The target is a nuclear transport factor 2 family protein from Georgenia.

Target sequence: MSATDPAAVVAAYYTALRAGDVESWLAVFSPHAEVTNPAGTPPVSGPVALRELWEELTCPFRGLDVTEDLVRLTAAGAAVKWTVRGVPWAGEPVSAEGIDVFETDGAGRIITLSSYWDPSHVRDQLCRCPSSTPDGA

Starting minibinder sequence: SEYLEELAKEIRKEAKPYPKNGEEEEIIEEAIEAFLERGIFAFMKKVTKRFLALGSEESLIAFIEAFQRAVREVNQ

In silico complex, binder last:
Amino acid sequence: MSATDPAAVVAAYYTALRAGDVESWLAVFSPHAEVTNPAGTPPVSGPVALRELWEELTCPFRGLDVTEDLVRLTAAGAAVKWTVRGVPWAGEPVSAEGIDVFETDGAGRIITLSSYWDPSHVRDQLCRCPSSTPDGA
Amino acid sequence: SEYLEELAKEIRKEAKPYPKNGEEEEIIEEAIEAFLERGIFAFMKKVTKRFLALGSEESLIAFIEAFQRAVREVNQ
């Protein structure tokens, strides 16, 4: 069994986000991958839950322009500092930044992903709401 | 919460002129329920998926703008 370079799958993750291509995005994950977005919340796993996460992240926008500002790789995965700009269906462009931490398996797929960012600022920009969480758990 | 209920009431008020038919009215109510239960990302997912499936980008934009106006009114 040869190890696959994590750089390729991590690049594919961001390429799929920029392209709006959910099938390519889903393909980067191991079937049992655990994804935490934001970090500290319960993980999601499996293609149904991951598709719903994709929709929550992308449906507010006509498109997302994500930039990998800094990428640091190991044999086991990557840490990526990113910036994203989204053009919503109505209103001004929205921006956010954060850090993604990836672990990859020997087949070159993502087995864990934790995204460190504060979605409340995006929430506020999308709806022009006060900076408070409208929902419970 | 009382804030969320007041906001939902204002959203309904601001959106009232825009649904073209009963189906769009139903989408608006489902989106408000999604907002109350799960917040702004669930709201946005519901409105974008449902209105774009109908080919009603104009209605989507009008409703999001009505939502944004409702937020401003409640916060004043």

All structures and binding effects here are computed estimates, which only experiments could confirm.

E57Y/I61F/F67R is expected to be a much weaker binder than the starting design. In the binder's fourth helix, Glu57 originally forms a salt bridge with target Arg62 and rests on target Trp89, Ile61 grazes the same patch, and Phe67 lies against target Cys127. The mutant has no reliable pose. Losing the charge pair and putting a charge at a nonpolar contact are both plausible costs, and the starting design remains the current lead.

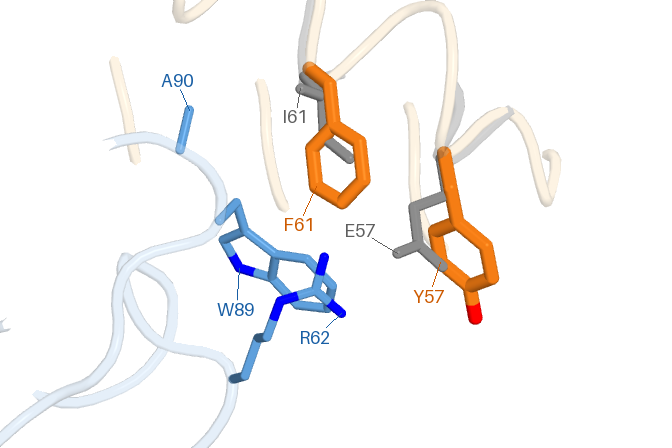
I61F and E57Y overlaid on the earlier pose near target Arg62, Trp89 and Ala90, with old side chains gray, new ones orange and target residues blue. Only one of the repeated predictions is pictured each time, with dashes for its possible hydrogen bonds; the discussion ignores those that don't recur across predictions.

M44Q is expected to be a weaker binder. Met44, in the binder's third helix, sits against target Pro60, whereas the glutamine mutant cannot be placed with confidence. Glutamine is similar in length but ends in a polar amide, probably a poor partner for the proline ring. Met44 stays.

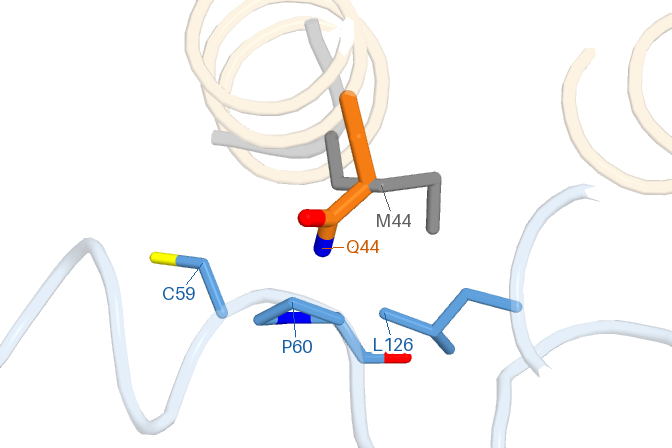
M44Q overlaid on the earlier pose, beside target Cys59, Pro60 and Leu126.

With L4W/T48V, a stronger binder is expected. In the first helix, Leu4 touches only target Pro134, while the larger tryptophan also reaches target Cys129, Pro130 and Thr133. In the third, Val48 keeps threonine's packing against target Cys59 and Trp89 but gives up its hydrogen bond to the Cys59 backbone. Binder Gln68 also loses its bond to target Leu126, and binder Val71 leaves Cys129. Added nonpolar surface may outweigh these losses, though neither mutation is tested alone. This becomes the current lead.

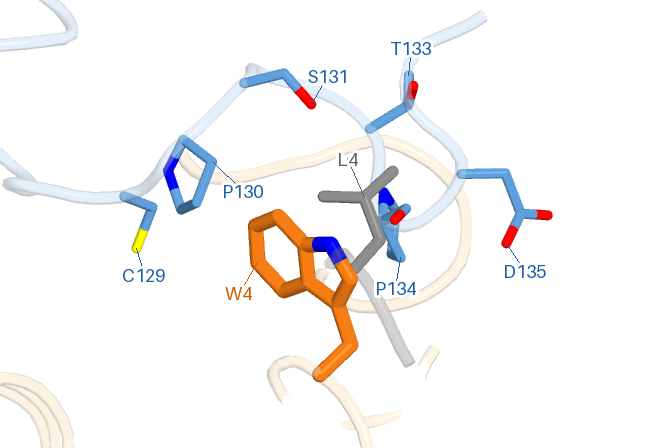
L4W with the target stretch from Cys129 to Asp135.

L7P/F41M is expected to bind much more weakly and is dropped. Binder Leu7 only brushes target Cys129, but a proline there could disrupt the first helix. Phe41, in the third, covers target Val122 and Arg123 with a flat ring that methionine lacks. No dependable pose emerges, and either mutation could be responsible.

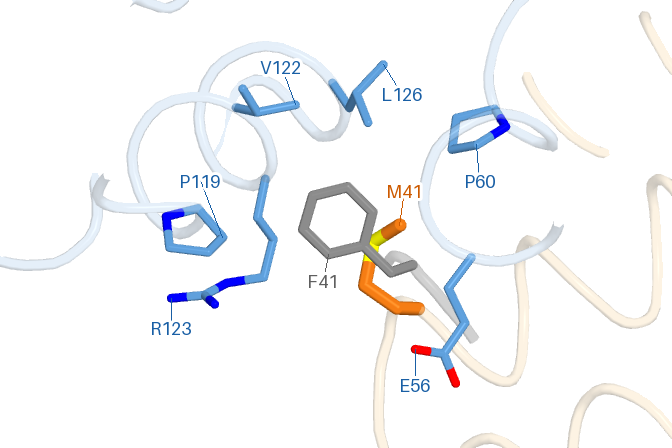
F41M among target Pro119, Val122, Arg123 and Leu126.

M44L/K45A/E65R is expected to be a stronger binder and becomes the current lead. Leu44 keeps the contact with target Pro60, consistent with a nonpolar preference there. Ala45 touches target Glu56 as well as Glu55, the lysine's old partner, and Arg65 lies against target Ala90 as the glutamate did. The pose shifts: binder Arg38 gains a salt bridge with target Glu56, Gln68 regains its hydrogen bond to the target Leu126 backbone, and Arg72 meets target Cys129. Meanwhile, binder Tyr3 and Trp4 leave target Pro130, and Trp4 leaves Thr133 too. The small alanine may permit a closer approach, but its share is not isolated.

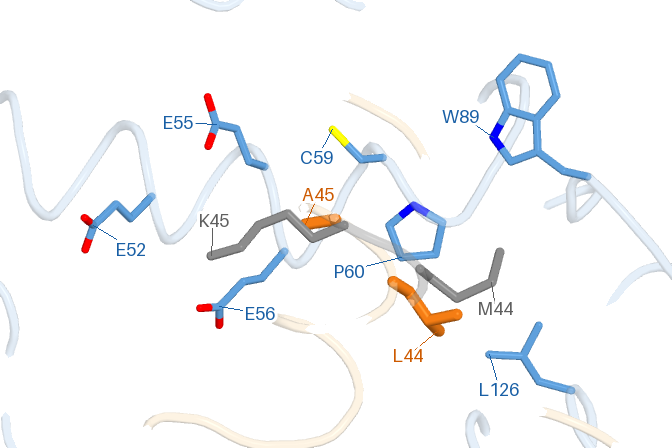
K45A and M44L near target Glu55, Glu56, Cys59 and Pro60.

For A42E/L60I/I61T, the expectation is a much weaker binder. Binder Ala42 sits against target Glu56, so a glutamate there could bring like charges together. The other mutations reshape the fourth helix where Leu60 rests on target Trp89 and Ile61 skims it. Without a trustworthy pose, repulsion remains a guess. The current lead stands.

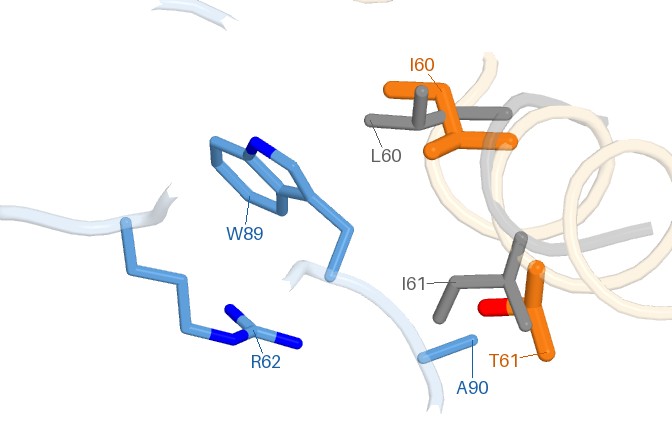
I61T and L60I overlaid on the earlier pose, facing target Arg62, Trp89 and Ala90.

R72M is expected to be a weaker binder. Arg72, late in the binder's fourth helix, leans on target Cys129, while methionine finds no lasting partner. The lost contact with this target loop is the likely cost, so arginine is retained.

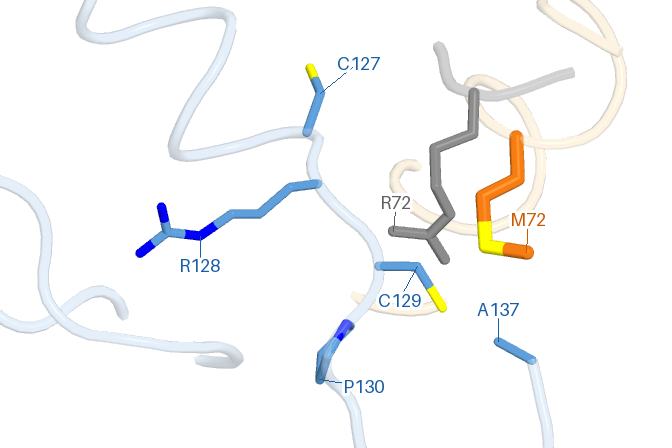
R72M beside target Cys127, Arg128, Cys129 and Pro130.

Q68M/R72L is also expected to bind more weakly. Binder Gln68 hydrogen-bonds to the backbone of target Ala90 and Leu126, whereas methionine lacks the amide and merely grazes Leu126. Leu72 loses the contact with target Cys129. Since replacing Arg72 is already unfavorable alone, the cost of Q68M is uncertain. Neither mutation is kept.

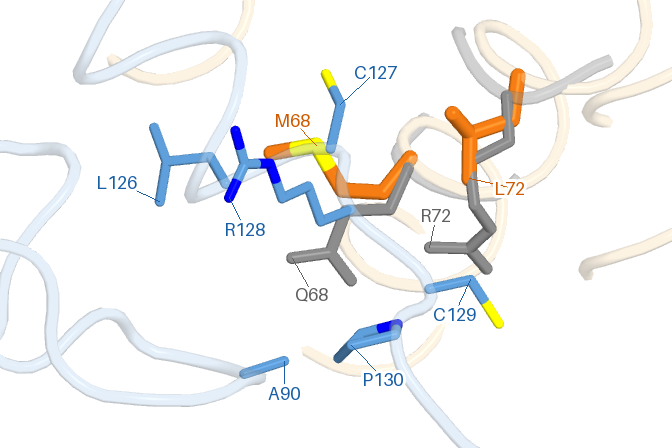
Q68M and R72L near target Ala90, Leu126 and Cys129.

I61Y is expected to give a much weaker binder. Isoleucine only skims target Arg62, Trp89 and Ala90, while tyrosine presses against the latter two, and binder Arg65 loses its hold on Ala90. The ring may crowd this loop, so closer contact at one position need not help the whole interface. Ile61 stays.

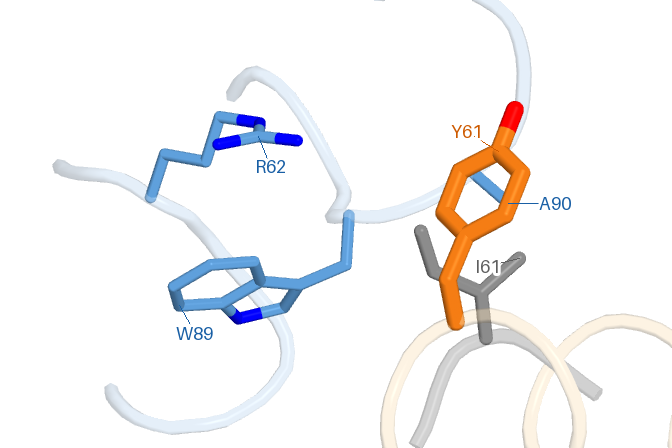
I61Y facing target Arg62, Trp89 and Ala90.

F67M is expected to be a stronger binder and is carried forward. Both side chains lie against target Cys127, so the contacts alone do not explain the gain. A flexible, still nonpolar methionine may fit the cysteine more comfortably than a rigid ring.

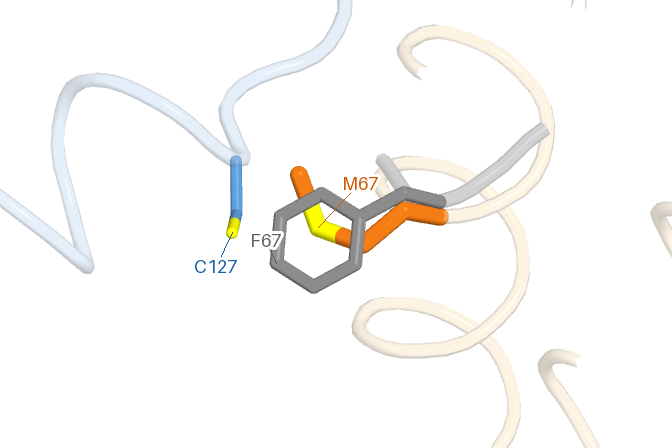
F67M next to target Cys127.

From R38N/A45F/R72M, a much weaker binder is expected. Asparagine removes the charge with which Arg38, in the binder's second helix, pairs with target Glu56. Phenylalanine adds bulk where Ala45 nestles against target Glu55, Glu56 and Cys59, and R72M is unfavorable in its earlier test. Any of these could contribute, but the mutant has no reliable pose to inspect. It is set aside.

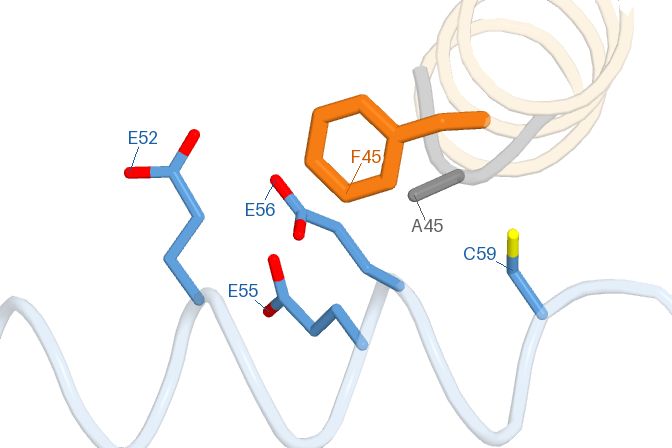
A45F among target Glu52, Glu55, Glu56 and Cys59.

A42H/L60I/M67K is expected to be a much weaker binder. His42 gains a hydrogen bond to target Glu56, Ile60 stays on target Trp89, and Lys67 trades packing against target Cys127 for a bond to the target Leu126 backbone. However, Glu56 loses both its salt bridge with binder Arg38 and its contact with binder Ala45, while binder Arg65 leaves target Ala90. The new bonds apparently fail to repay these losses, and the current lead is unchanged.

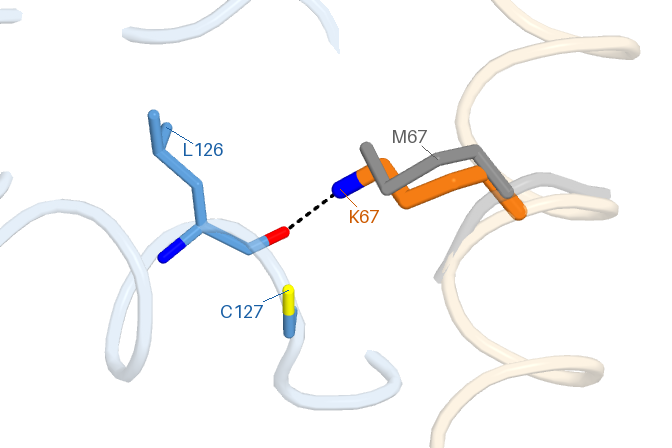
M67K beside target Leu126 and Cys127.

V47L/L60I is expected to bind more strongly and becomes the current lead. Position 47, in the third helix, has no persistent target contact before or after, and Ile60 touches target Trp89 as leucine does. Elsewhere, binder Ile40 gains target Cys127, and binder Phe41 gains target Glu56 and Pro119, perhaps through repacking within the binder. This suggests that L60I is not the main problem in the earlier mutants containing it.

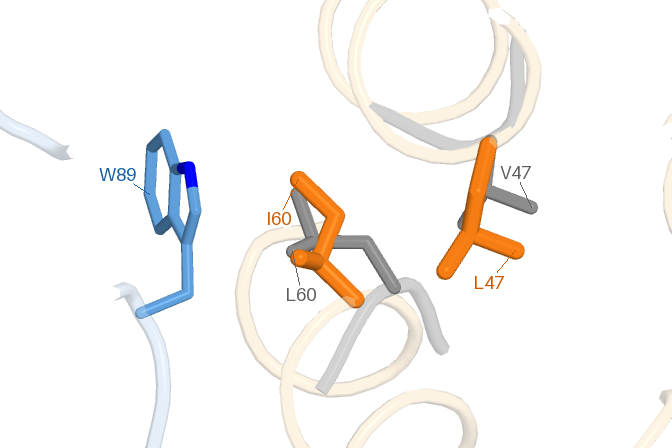
L60I and V47L with target Trp89.

With V48A/I60L, the design is again expected to be a stronger binder. Ala48 keeps target Cys59 but no longer reaches target Trp89, which the restored Leu60 still touches. Binder Ala42 takes over from Phe41 against target Glu56. A smaller residue at 48 may let the third helix settle better, though its effect cannot be separated from the reversion. Both mutations are kept.

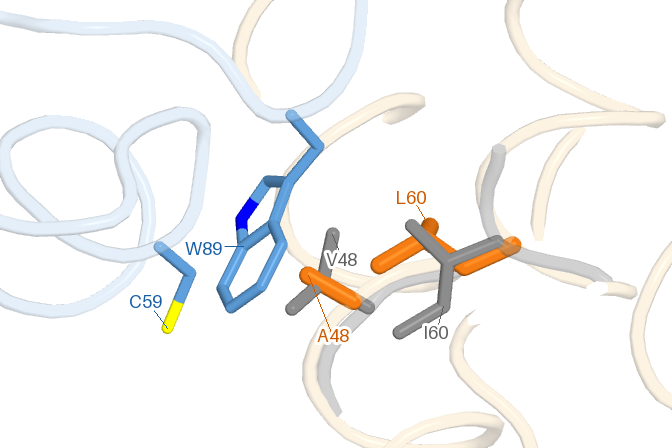
V48A and I60L near target Cys59 and Trp89.

E57S/L60F is expected to be a much weaker binder and is discarded. Ser57 loses both the salt bridge to target Arg62 and the contact with target Trp89. Phe60 still meets Trp89, but binder Ile64 no longer does. The missing charge pair, crowding by the new ring, or both could explain the result.

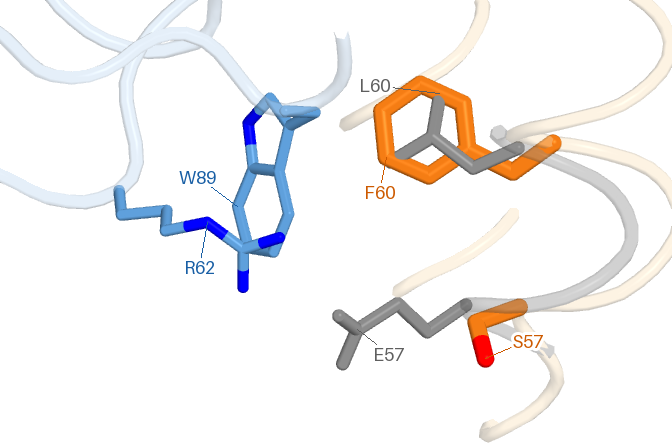
L60F and E57S facing target Arg62 and Trp89.

For W4A/F63H/R72H, a stronger binder is expected, making it the current lead. Binder Trp4 has by now no stable target contact, and alanine has none either, nor does either residue at 63. His72 preserves arginine's contact with target Cys129. The contacts offer no clear reason for the gain.

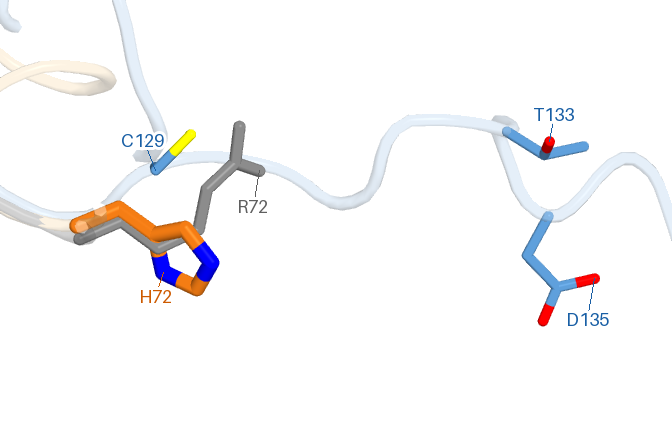
R72H near target Cys129, Thr133 and Asp135.

M67I/H72Y is expected to be a much weaker binder. Ile67 loses target Cys127, perhaps because its branched side chain lacks methionine's reach, and Tyr72 only brushes target Cys129. Binder Arg65 also leaves target Pro130, although binder Ile61 gains target Trp89. A looser grip on the target's Cys127 to Pro130 stretch is a likely cause, and neither mutation is adopted.

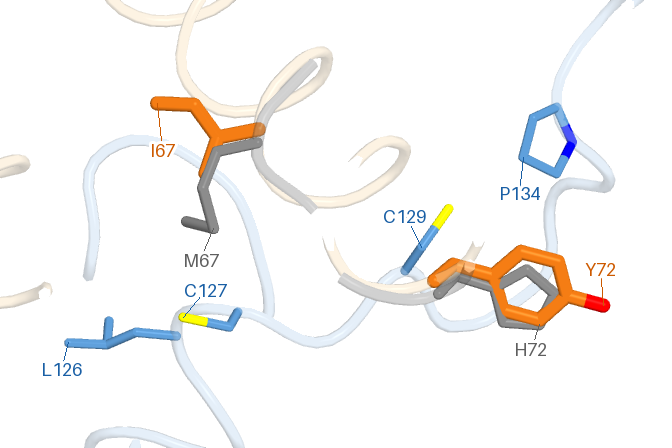
H72Y and M67I beside target Leu126, Cys127, Cys129 and Pro134.

The best design overall is the one reached with W4A/F63H/R72H. It differs from the start by L4A/M44L/K45A/V47L/T48A/F63H/E65R/F67M/R72H, has a confidently modelled interface, and is expected to be a much stronger binder than the starting design.

Final sequence: SEYAEELAKEIRKEAKPYPKNGEEEEIIEEAIEAFLERGIFAFLAKLAKRFLALGSEESLIAHIRAMQRAVHEVNQ

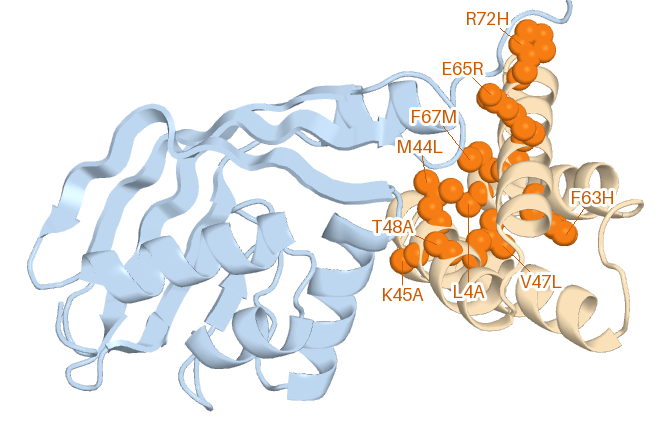
The final complex, with the target pale blue, the binder pale orange and side chains that differ from the start as orange spheres.

Against this target, the predictions favor a largely nonpolar face on the binder's third and fourth helices. Phe41 covers the target helix from Pro119 to Leu126, and a nonpolar residue at 44 meets target Pro60. Aliphatic side chains at 52, 60 and 64 surround target Trp89, and methionine at 67 suits target Cys127, alongside binder Ile40 and Val71. Alanines at 42, 45 and 48 fit where the binder approaches target Glu55, Glu56 and Cys59.

Around that face, the favored design keeps salt bridges from binder Arg38, Lys49 and Glu57 to target Glu56, Glu55 and Arg62, respectively. It also keeps Gln68 for hydrogen bonds to the target backbone, and a residue at 72 that reaches target Cys129, as arginine and histidine do.

Single mutations argue against glutamine at 44, tyrosine at 61 and methionine at 72. With less certainty, since the mutations come in groups, the predictions also disfavor proline in the first helix, larger residues at 42 and 45, an aromatic ring at 60, a positive charge or isoleucine at 67, and removal of the charges at 38 and 57.